A protein surface that mixes nonpolar side chains with charged and polar ones poses a double problem: a binder must fit its shape while compensating for the water stripped from every polar group it covers. The site considered here is such a surface, on a DUF4375 domain-containing protein from Oribacterium. Every structure and binding outcome below is computed, not measured.

Target sequence: MIKDLVKDDEKVIRVLKGCWNEASRQDMYDDLLAGMYPPLSDWWWNTHEKAPCYIQGNEVYCFSYAIVGEMFLLGTLEELEEEIKTREEEKLTYWGLERIHFLNQHRYGEAFKLLKEGDLWTSCKRVEREALKRESELLAIREQHFANLKDSDFEAYSNELEMAKHEVNKQIHEELIYV

Starting design, a helical minibinder of 74 residues: MSEEDKKEVRRLARRFKNELYRYAQTDPEAREMLEKLRKAIKSGASSEELVKLMVEVFTKFPYRMIKVVKSMGS

Structure prediction before any mutation:
Amino acid sequence: MIKDLVKDDEKVIRVLKGCWNEASRQDMYDDLLAGMYPPLSDWWWNTHEKAPCYIQGNEVYCFSYAIVGEMFLLGTLEELEEEIKTREEEKLTYWGLERIHFLNQHRYGEAFKLLKEGDLWTSCKRVEREALKRESELLAIREQHFANLKDSDFEAYSNELEMAKHEVNKQIHEELIYV
Amino acid sequence: MSEEDKKEVRRLARRFKNELYRYAQTDPEAREMLEKLRKAIKSGASSEELVKLMVEVFTKFPYRMIKVVKSMGS
Repeated sequence: MIKDLVKDDEKVIRVLKGCWNEASRQDMYDDLLAGMYPPLSDWWWNTHEKAPCYIQGNEVYCFSYAIVGEMFLLGTLEELEEEIKTREEEKLTYWGLERIHFLNQHRYGEAFKLLKEGDLWTSCKRVEREALKRESELLAIREQHFANLKDSDFEAYSNELEMAKHEVNKQIHEELIYV
Repeated sequence: MSEEDKKEVRRLARRFKNELYRYAQTDPEAREMLEKLRKAIKSGASSEELVKLMVEVFTKFPYRMIKVVKSMGS
């Protein structure tokens, strides 16, 4: 089973009981019990979509909060596995999040332009990759000055490394984040 | 920001709000974001306030909000 889908009947039932099917004027859980949907054993909680899903063959159907009481085709199991892999590769981490926060706080016009053009995530991911590379380079340079402490006085080495990390963090903010 | 850009901000904010209902029943953070965004739209908040809220929503739910943005481009 793809990693987004877990068995959680309590969450599935809770959401389906909270929804009305306007055509039938009953909640979706009542419709499930009436056989209008696959049995509960075919239902899953989607941890990414935060919604109930059911599987028919290799197709995954997901509850729509936007159009209450409807299910939509999320994709095939194969397609979703590929999306999960891609999604994890595009996830922002520390430096990417620092860049998006800076744009939001100080450059909201630029943030909106990137957002509406669909480029905001890609732009911040590019800055993240550059920052990670630069961070590694700068830490290596600074570590050379106290590398001998690693074996002779590890407490002193650890203190120097913490100071170096702090100063490199400041430098990357100035060079790559606050621009 | 142009008046046309301000209209686009409001249009996109309404679409983010509608998509955010997707999460609000089961995620307390999503519910809080939805209420903030809904109230800001209704009260006529500035473009700056709306953009800041949209970026916060986008940061939390990037995959779905990317799809919302791309559907407006067609």

Each variant is made from the best design so far and compared with it, and its substitutions are carried forward only if it ranks better.

E4Q+T59I ranks better than the starting design. In binder helix 3, T59 only grazes target L97, I100 and W121, whereas I59 packs against I100. Isoleucine keeps threonine's branched shape but is larger and wholly nonpolar, which plausibly suits this hydrophobic patch. Binder position 4 makes no lasting contact either way, so T59I is the likelier cause, although neither is tested alone. Both are carried forward.

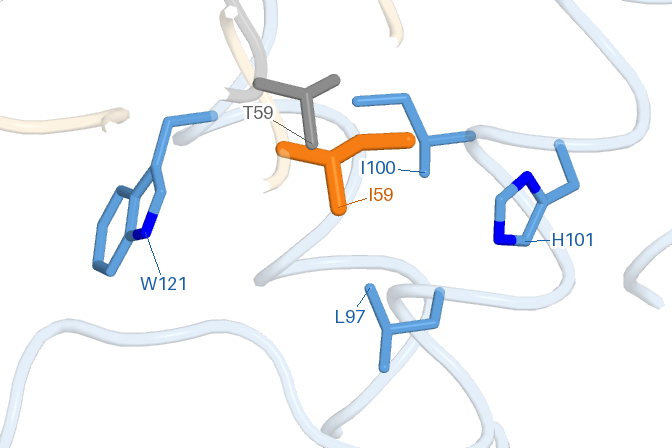
T59I near target L97, I100, H101 and W121, with the old side chain in gray, the new one in orange and target residues in blue. Dashes in these pictures mark polar contacts in a single prediction; a bond that most other predictions lack is treated as absent in the text.

Y23R+G73R ranks about the same. In binder helix 1, Y23 lies against target K50, while R23 hydrogen-bonds to target H48 and forms a salt bridge with E49. In helix 4, R73 adds a hydrogen bond to the backbone of target E117. The binder shifts, however, and loses other contacts, which may cancel these gains. Neither substitution is kept.

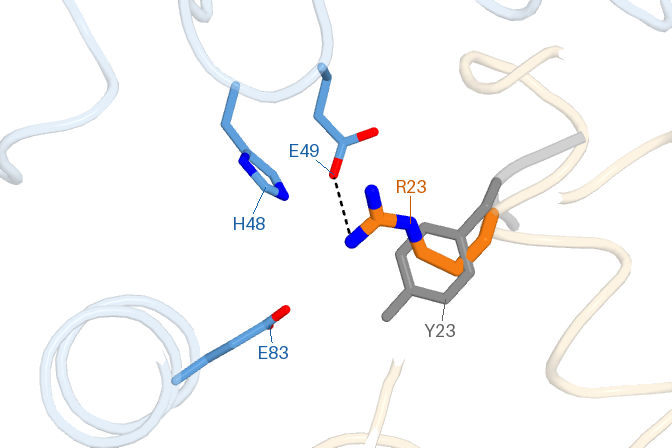
Y23R with target H48, E49 and E83, the old binder superimposed on the new pose.

E8K+R22N is computed to be strongly unfavorable. Both positions lie in binder helix 1. E8 rests on target F112 and pairs with K116, but K8 puts a positive charge beside that lysine. The short, neutral N22 still touches target Y65 but loses arginine's salt bridge and hydrogen bond to E49. Either change could account for the decline.

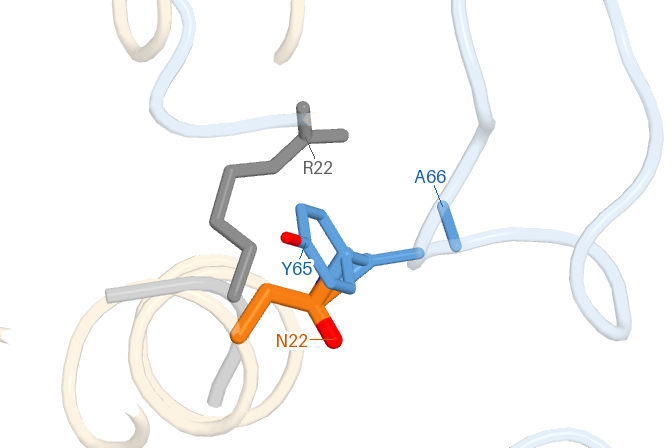
R22N with target Y65 and A66, the old binder superimposed on the new pose.

E8R+K52Y underperforms badly in silico. Binder R8 reaches target K116, but again like charges meet where a salt bridge stood. In helix 3, Y52 stays against target N104 without the hydrogen bond made by the backbone of K52. Repulsion at position 8 is a plausible cause shared with the previous variant.

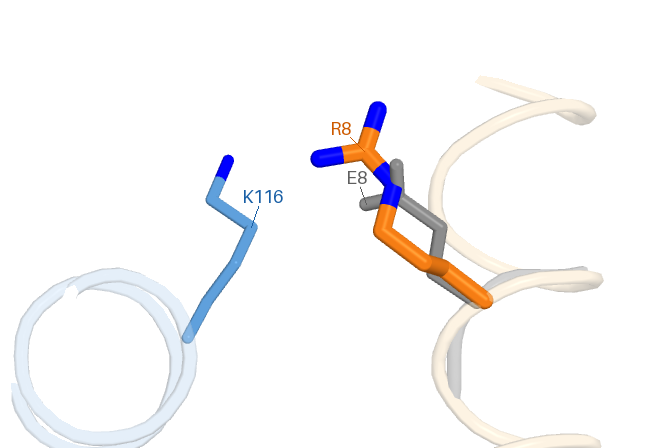
E8R with target K116, the old binder superimposed on the new pose.

M1I+R22K is expected to be a weaker binder. At the binder's N-terminus, M1 leans on target Y108, which I1 scarcely reaches. Binder K22 preserves the charge and the contact with target Y65, yet loses both bonds to E49. A positive charge alone thus seems unable to reproduce what arginine's longer, forked side chain does.

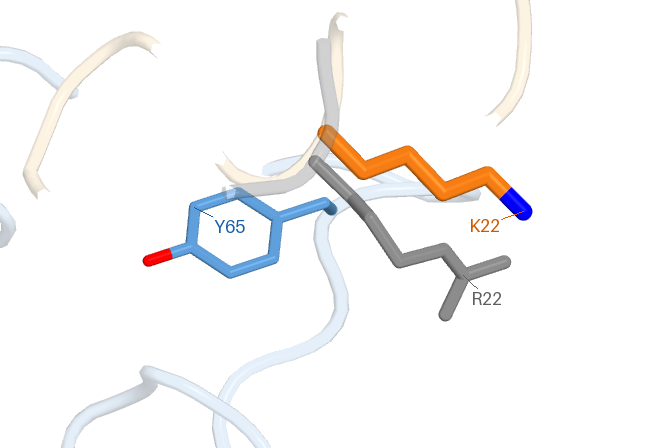
R22K with target Y65, the old binder superimposed on the new pose.

By the model, F16G+F58T is far less likely to bind. Glycine removes the ring that binder helix 1 sets against target L115. In helix 3, F58 spans target I100, L115, L120 and W121, whereas T58 retains only L120. The smaller residues probably leave this hydrophobic patch poorly covered.

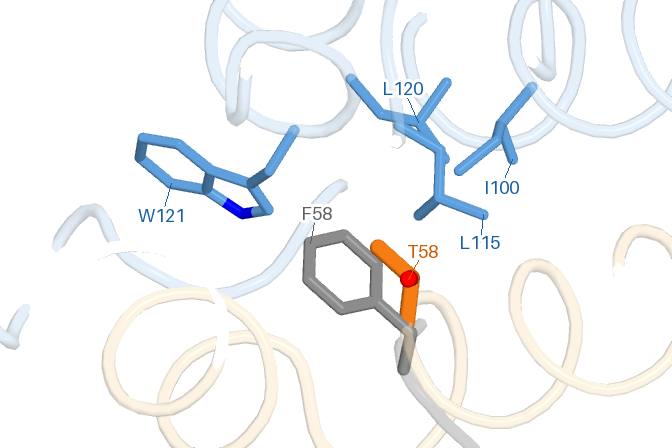
F58T with target I100, L115, L120 and W121.

Y21Q+K52E ranks far worse. Binder Q21, in helix 1, gives up tyrosine's contacts with target W20 and N21. Binder E52 reverses a charge and loses the backbone hydrogen bond to target N104, though it still touches that residue. The two effects cannot be separated here.

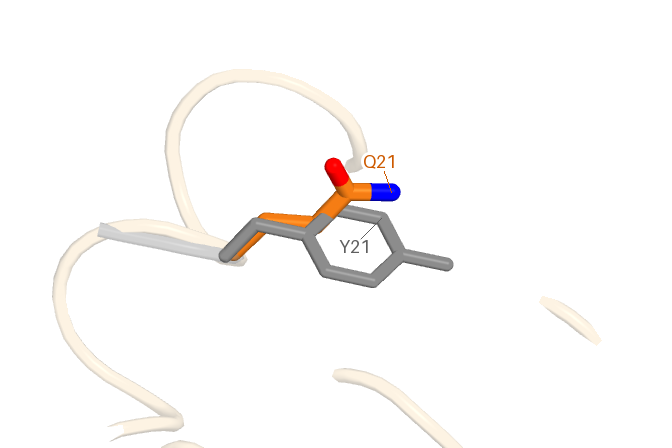
Y21Q, the old binder superimposed on the new pose, with no target residue near enough to draw.

R64N+K67S outperforms the best design so far in silico. In binder helix 4, R64 and K67 form salt bridges with target E49 and E83, respectively; N64 only brushes target H48 and E49, and S67 has no stable partner. Elsewhere, binder Y23 gains target Y65 and binder Q25 engages target R14, while binder Y21 loses its contacts and R22 its hydrogen bond to target E49. Exposed salt bridges often contribute little, and shorter, neutral side chains may let the binder settle better. Both substitutions are carried forward.

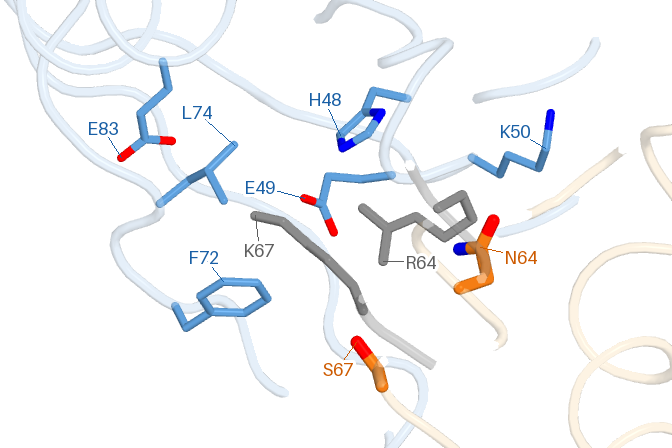
R64N+K67S with target H48, E49, K50, F72, L74 and E83.

E48R+E56D is computed to be highly unfavorable. In binder helix 3, R48 keeps the contact with target Y108 and adds a hydrogen bond to the backbone of Q105. Binder D56 hydrogen-bonds to target N104, which E56 hardly reaches. These gains do not explain the result, though the charge reversal or the lost packing of binder Q25 on target R14 may matter.

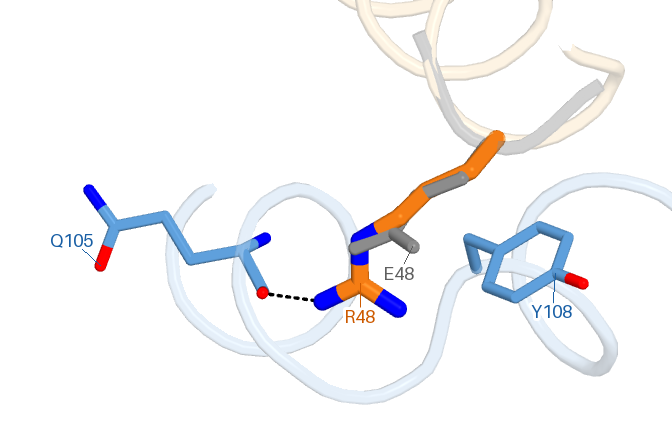
E48R with target Q105 and Y108.

K52R+N64M is expected to be a much weaker binder. Binder R52 keeps its backbone hydrogen bond to target N104 and adds bonds to the backbone of N104 and Q105, while binder M64 finds no lasting partner. Farther away, binder D5 loses its salt bridge with target K116, and binder M54 leaves target F112. The local gains may come at the expense of the wider fit.

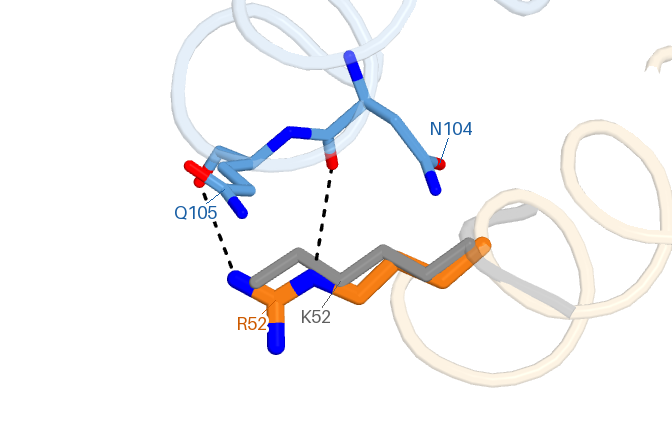
K52R with target N104 and Q105.

Y23R+S67K ranks far worse. Binder R23 again bonds to target H48 and E49, now sacrificing tyrosine's packing on both K50 and Y65. The restored binder K67 does not recover its salt bridge. Since the earlier variant containing Y23R ranks level, the effect may depend on the background or the accompanying substitution.

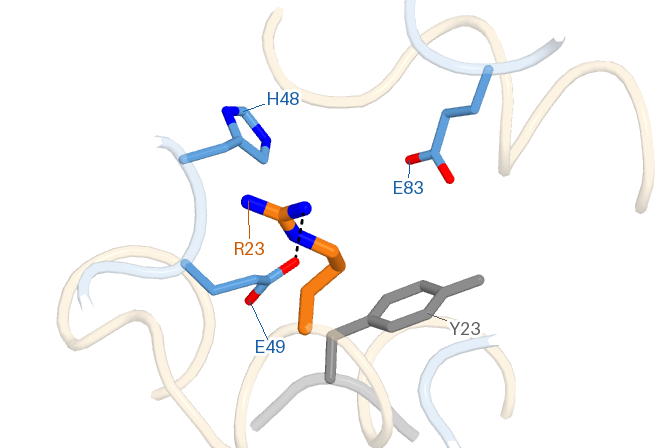
Y23R with target H48, E49 and E83, the old binder superimposed on the new pose.

F16L+E48K underperforms severely in silico. Although nonpolar, binder L16 fails to hold phenylalanine's contact with target L115, and binder F58 slips off target I100. Binder K48 still lies against target Y108, but with the opposite charge. Looser hydrophobic packing, the charge reversal or both may be responsible.

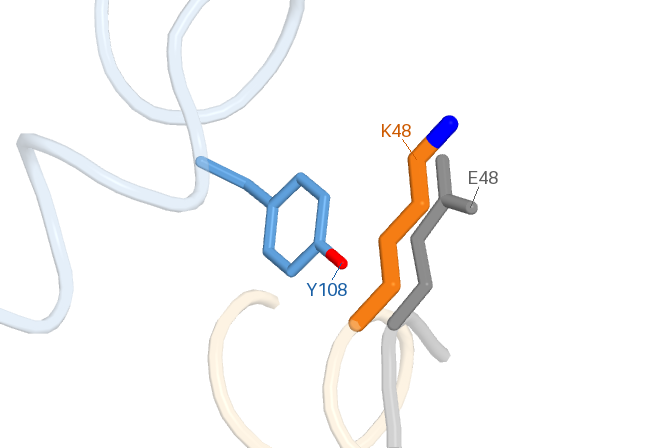
E48K with target Y108.

E8R+V55A is much less likely to bind, by the model. No reliable bound arrangement emerges, so only the old contacts offer clues. The variant removes the acid that pairs with target K116 and trims a helix 3 valine that fits against target I100 and N104, plausibly weakening both helices' hold.

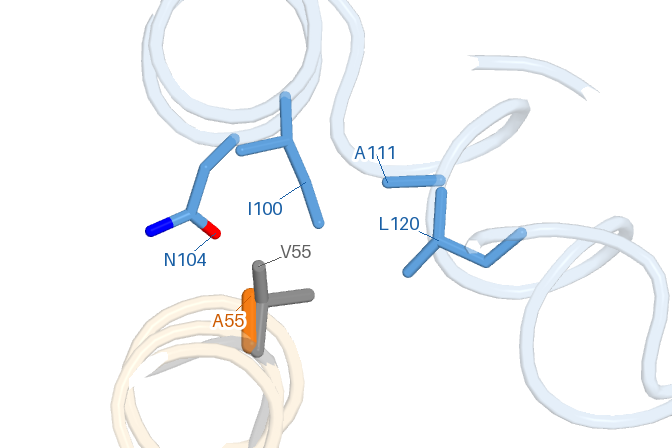
V55A with target I100, N104, A111 and L120, the variant superimposed on the earlier design's pose.

L12Q+E56K is computed to be very unfavorable, and its position on the target is uncertain. Binder L12, in helix 1, nestles against target F112 and L115, where a polar amide would probably be costly to bury. Binder E56 only skims target N104, but its charge reversal may also contribute.

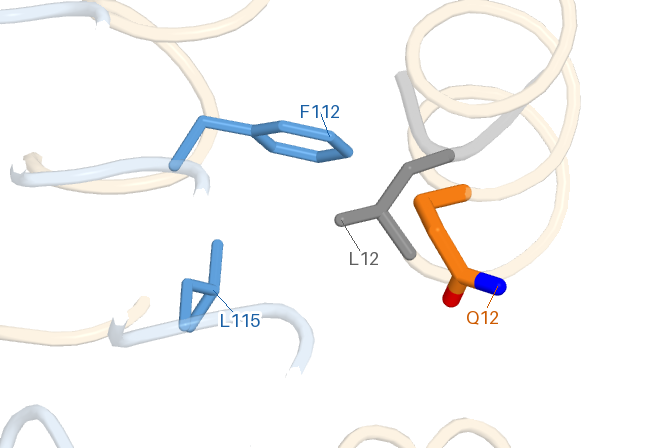
L12Q with target F112 and L115.

F16V+S47K is expected to be a far weaker binder. Binder V16 falls short of target L115, and binder M54 and F58 lose contact with target F112 and I100, respectively. Position 47, in helix 3, remains at the fringe of target Y108, which makes the missing aromatic ring the likelier cause.

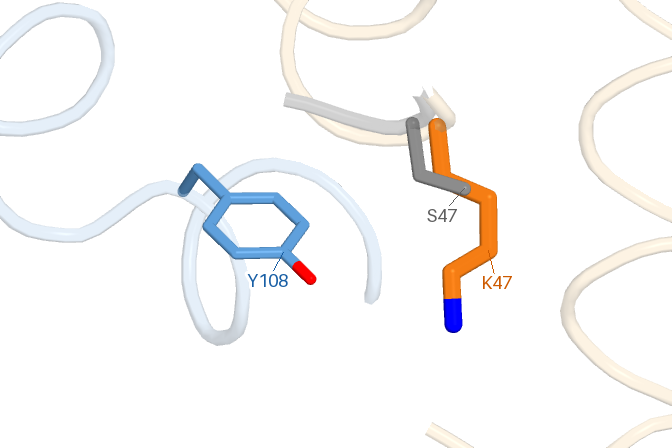
S47K with target Y108.

Y23D+V55A ranks far worse and cannot be placed reliably on the target. Aspartate removes the binder's ring from target K50 and Y65, and alanine offers less surface to target I100 and N104. Lost packing is a reasonable explanation, but there are no trustworthy new contacts to confirm it.

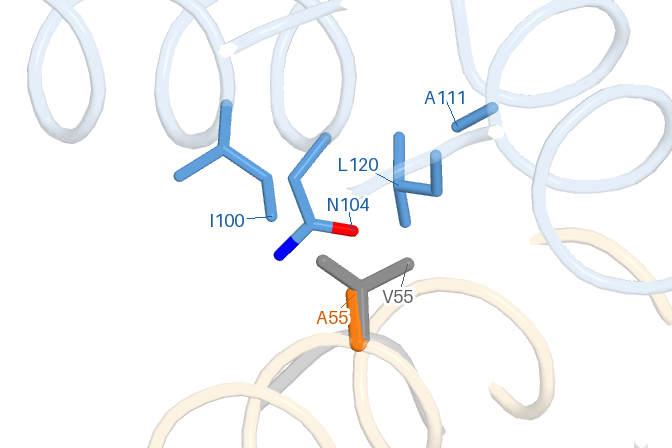
V55A with target I100, N104, A111 and L120, the variant superimposed on the earlier design's pose.

The best design overall carries E4Q+T59I+R64N+K67S. It ranks far better than the start, and its interface is predicted with confidence.

Final sequence: MSEQDKKEVRRLARRFKNELYRYAQTDPEAREMLEKLRKAIKSGASSEELVKLMVEVFIKFPYNMISVVKSMGS

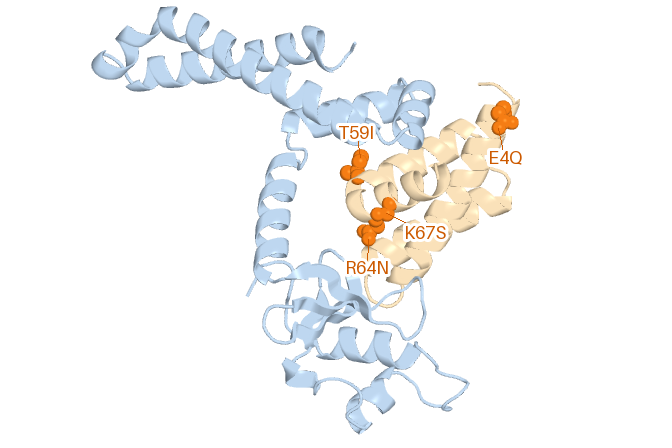
The final complex, with the target in pale blue, the binder in pale orange and the side chains changed by E4Q+T59I+R64N+K67S as orange spheres.

The predictions favor a binder that covers target I100, F112, L115, L120 and W121 with well-fitted nonpolar side chains: phenylalanine at binder positions 16 and 58, leucine at 12, valine at 55 and isoleucine at 59. Around this core, they favor an acid at binder position 8 facing target K116, lysine at 52 beside target N104, glutamate at 48 on target Y108, and binder R22 and Y23 against target Y65. Small, neutral polar residues appear to suit binder positions 64 and 67.

Because the substitutions come in pairs, each preference is an inference. Taken together, the predictions argue against shrinking the core side chains or making them polar, placing a positive charge at binder position 8 or 48, and adding hydrogen bonds or salt bridges at the cost of existing packing.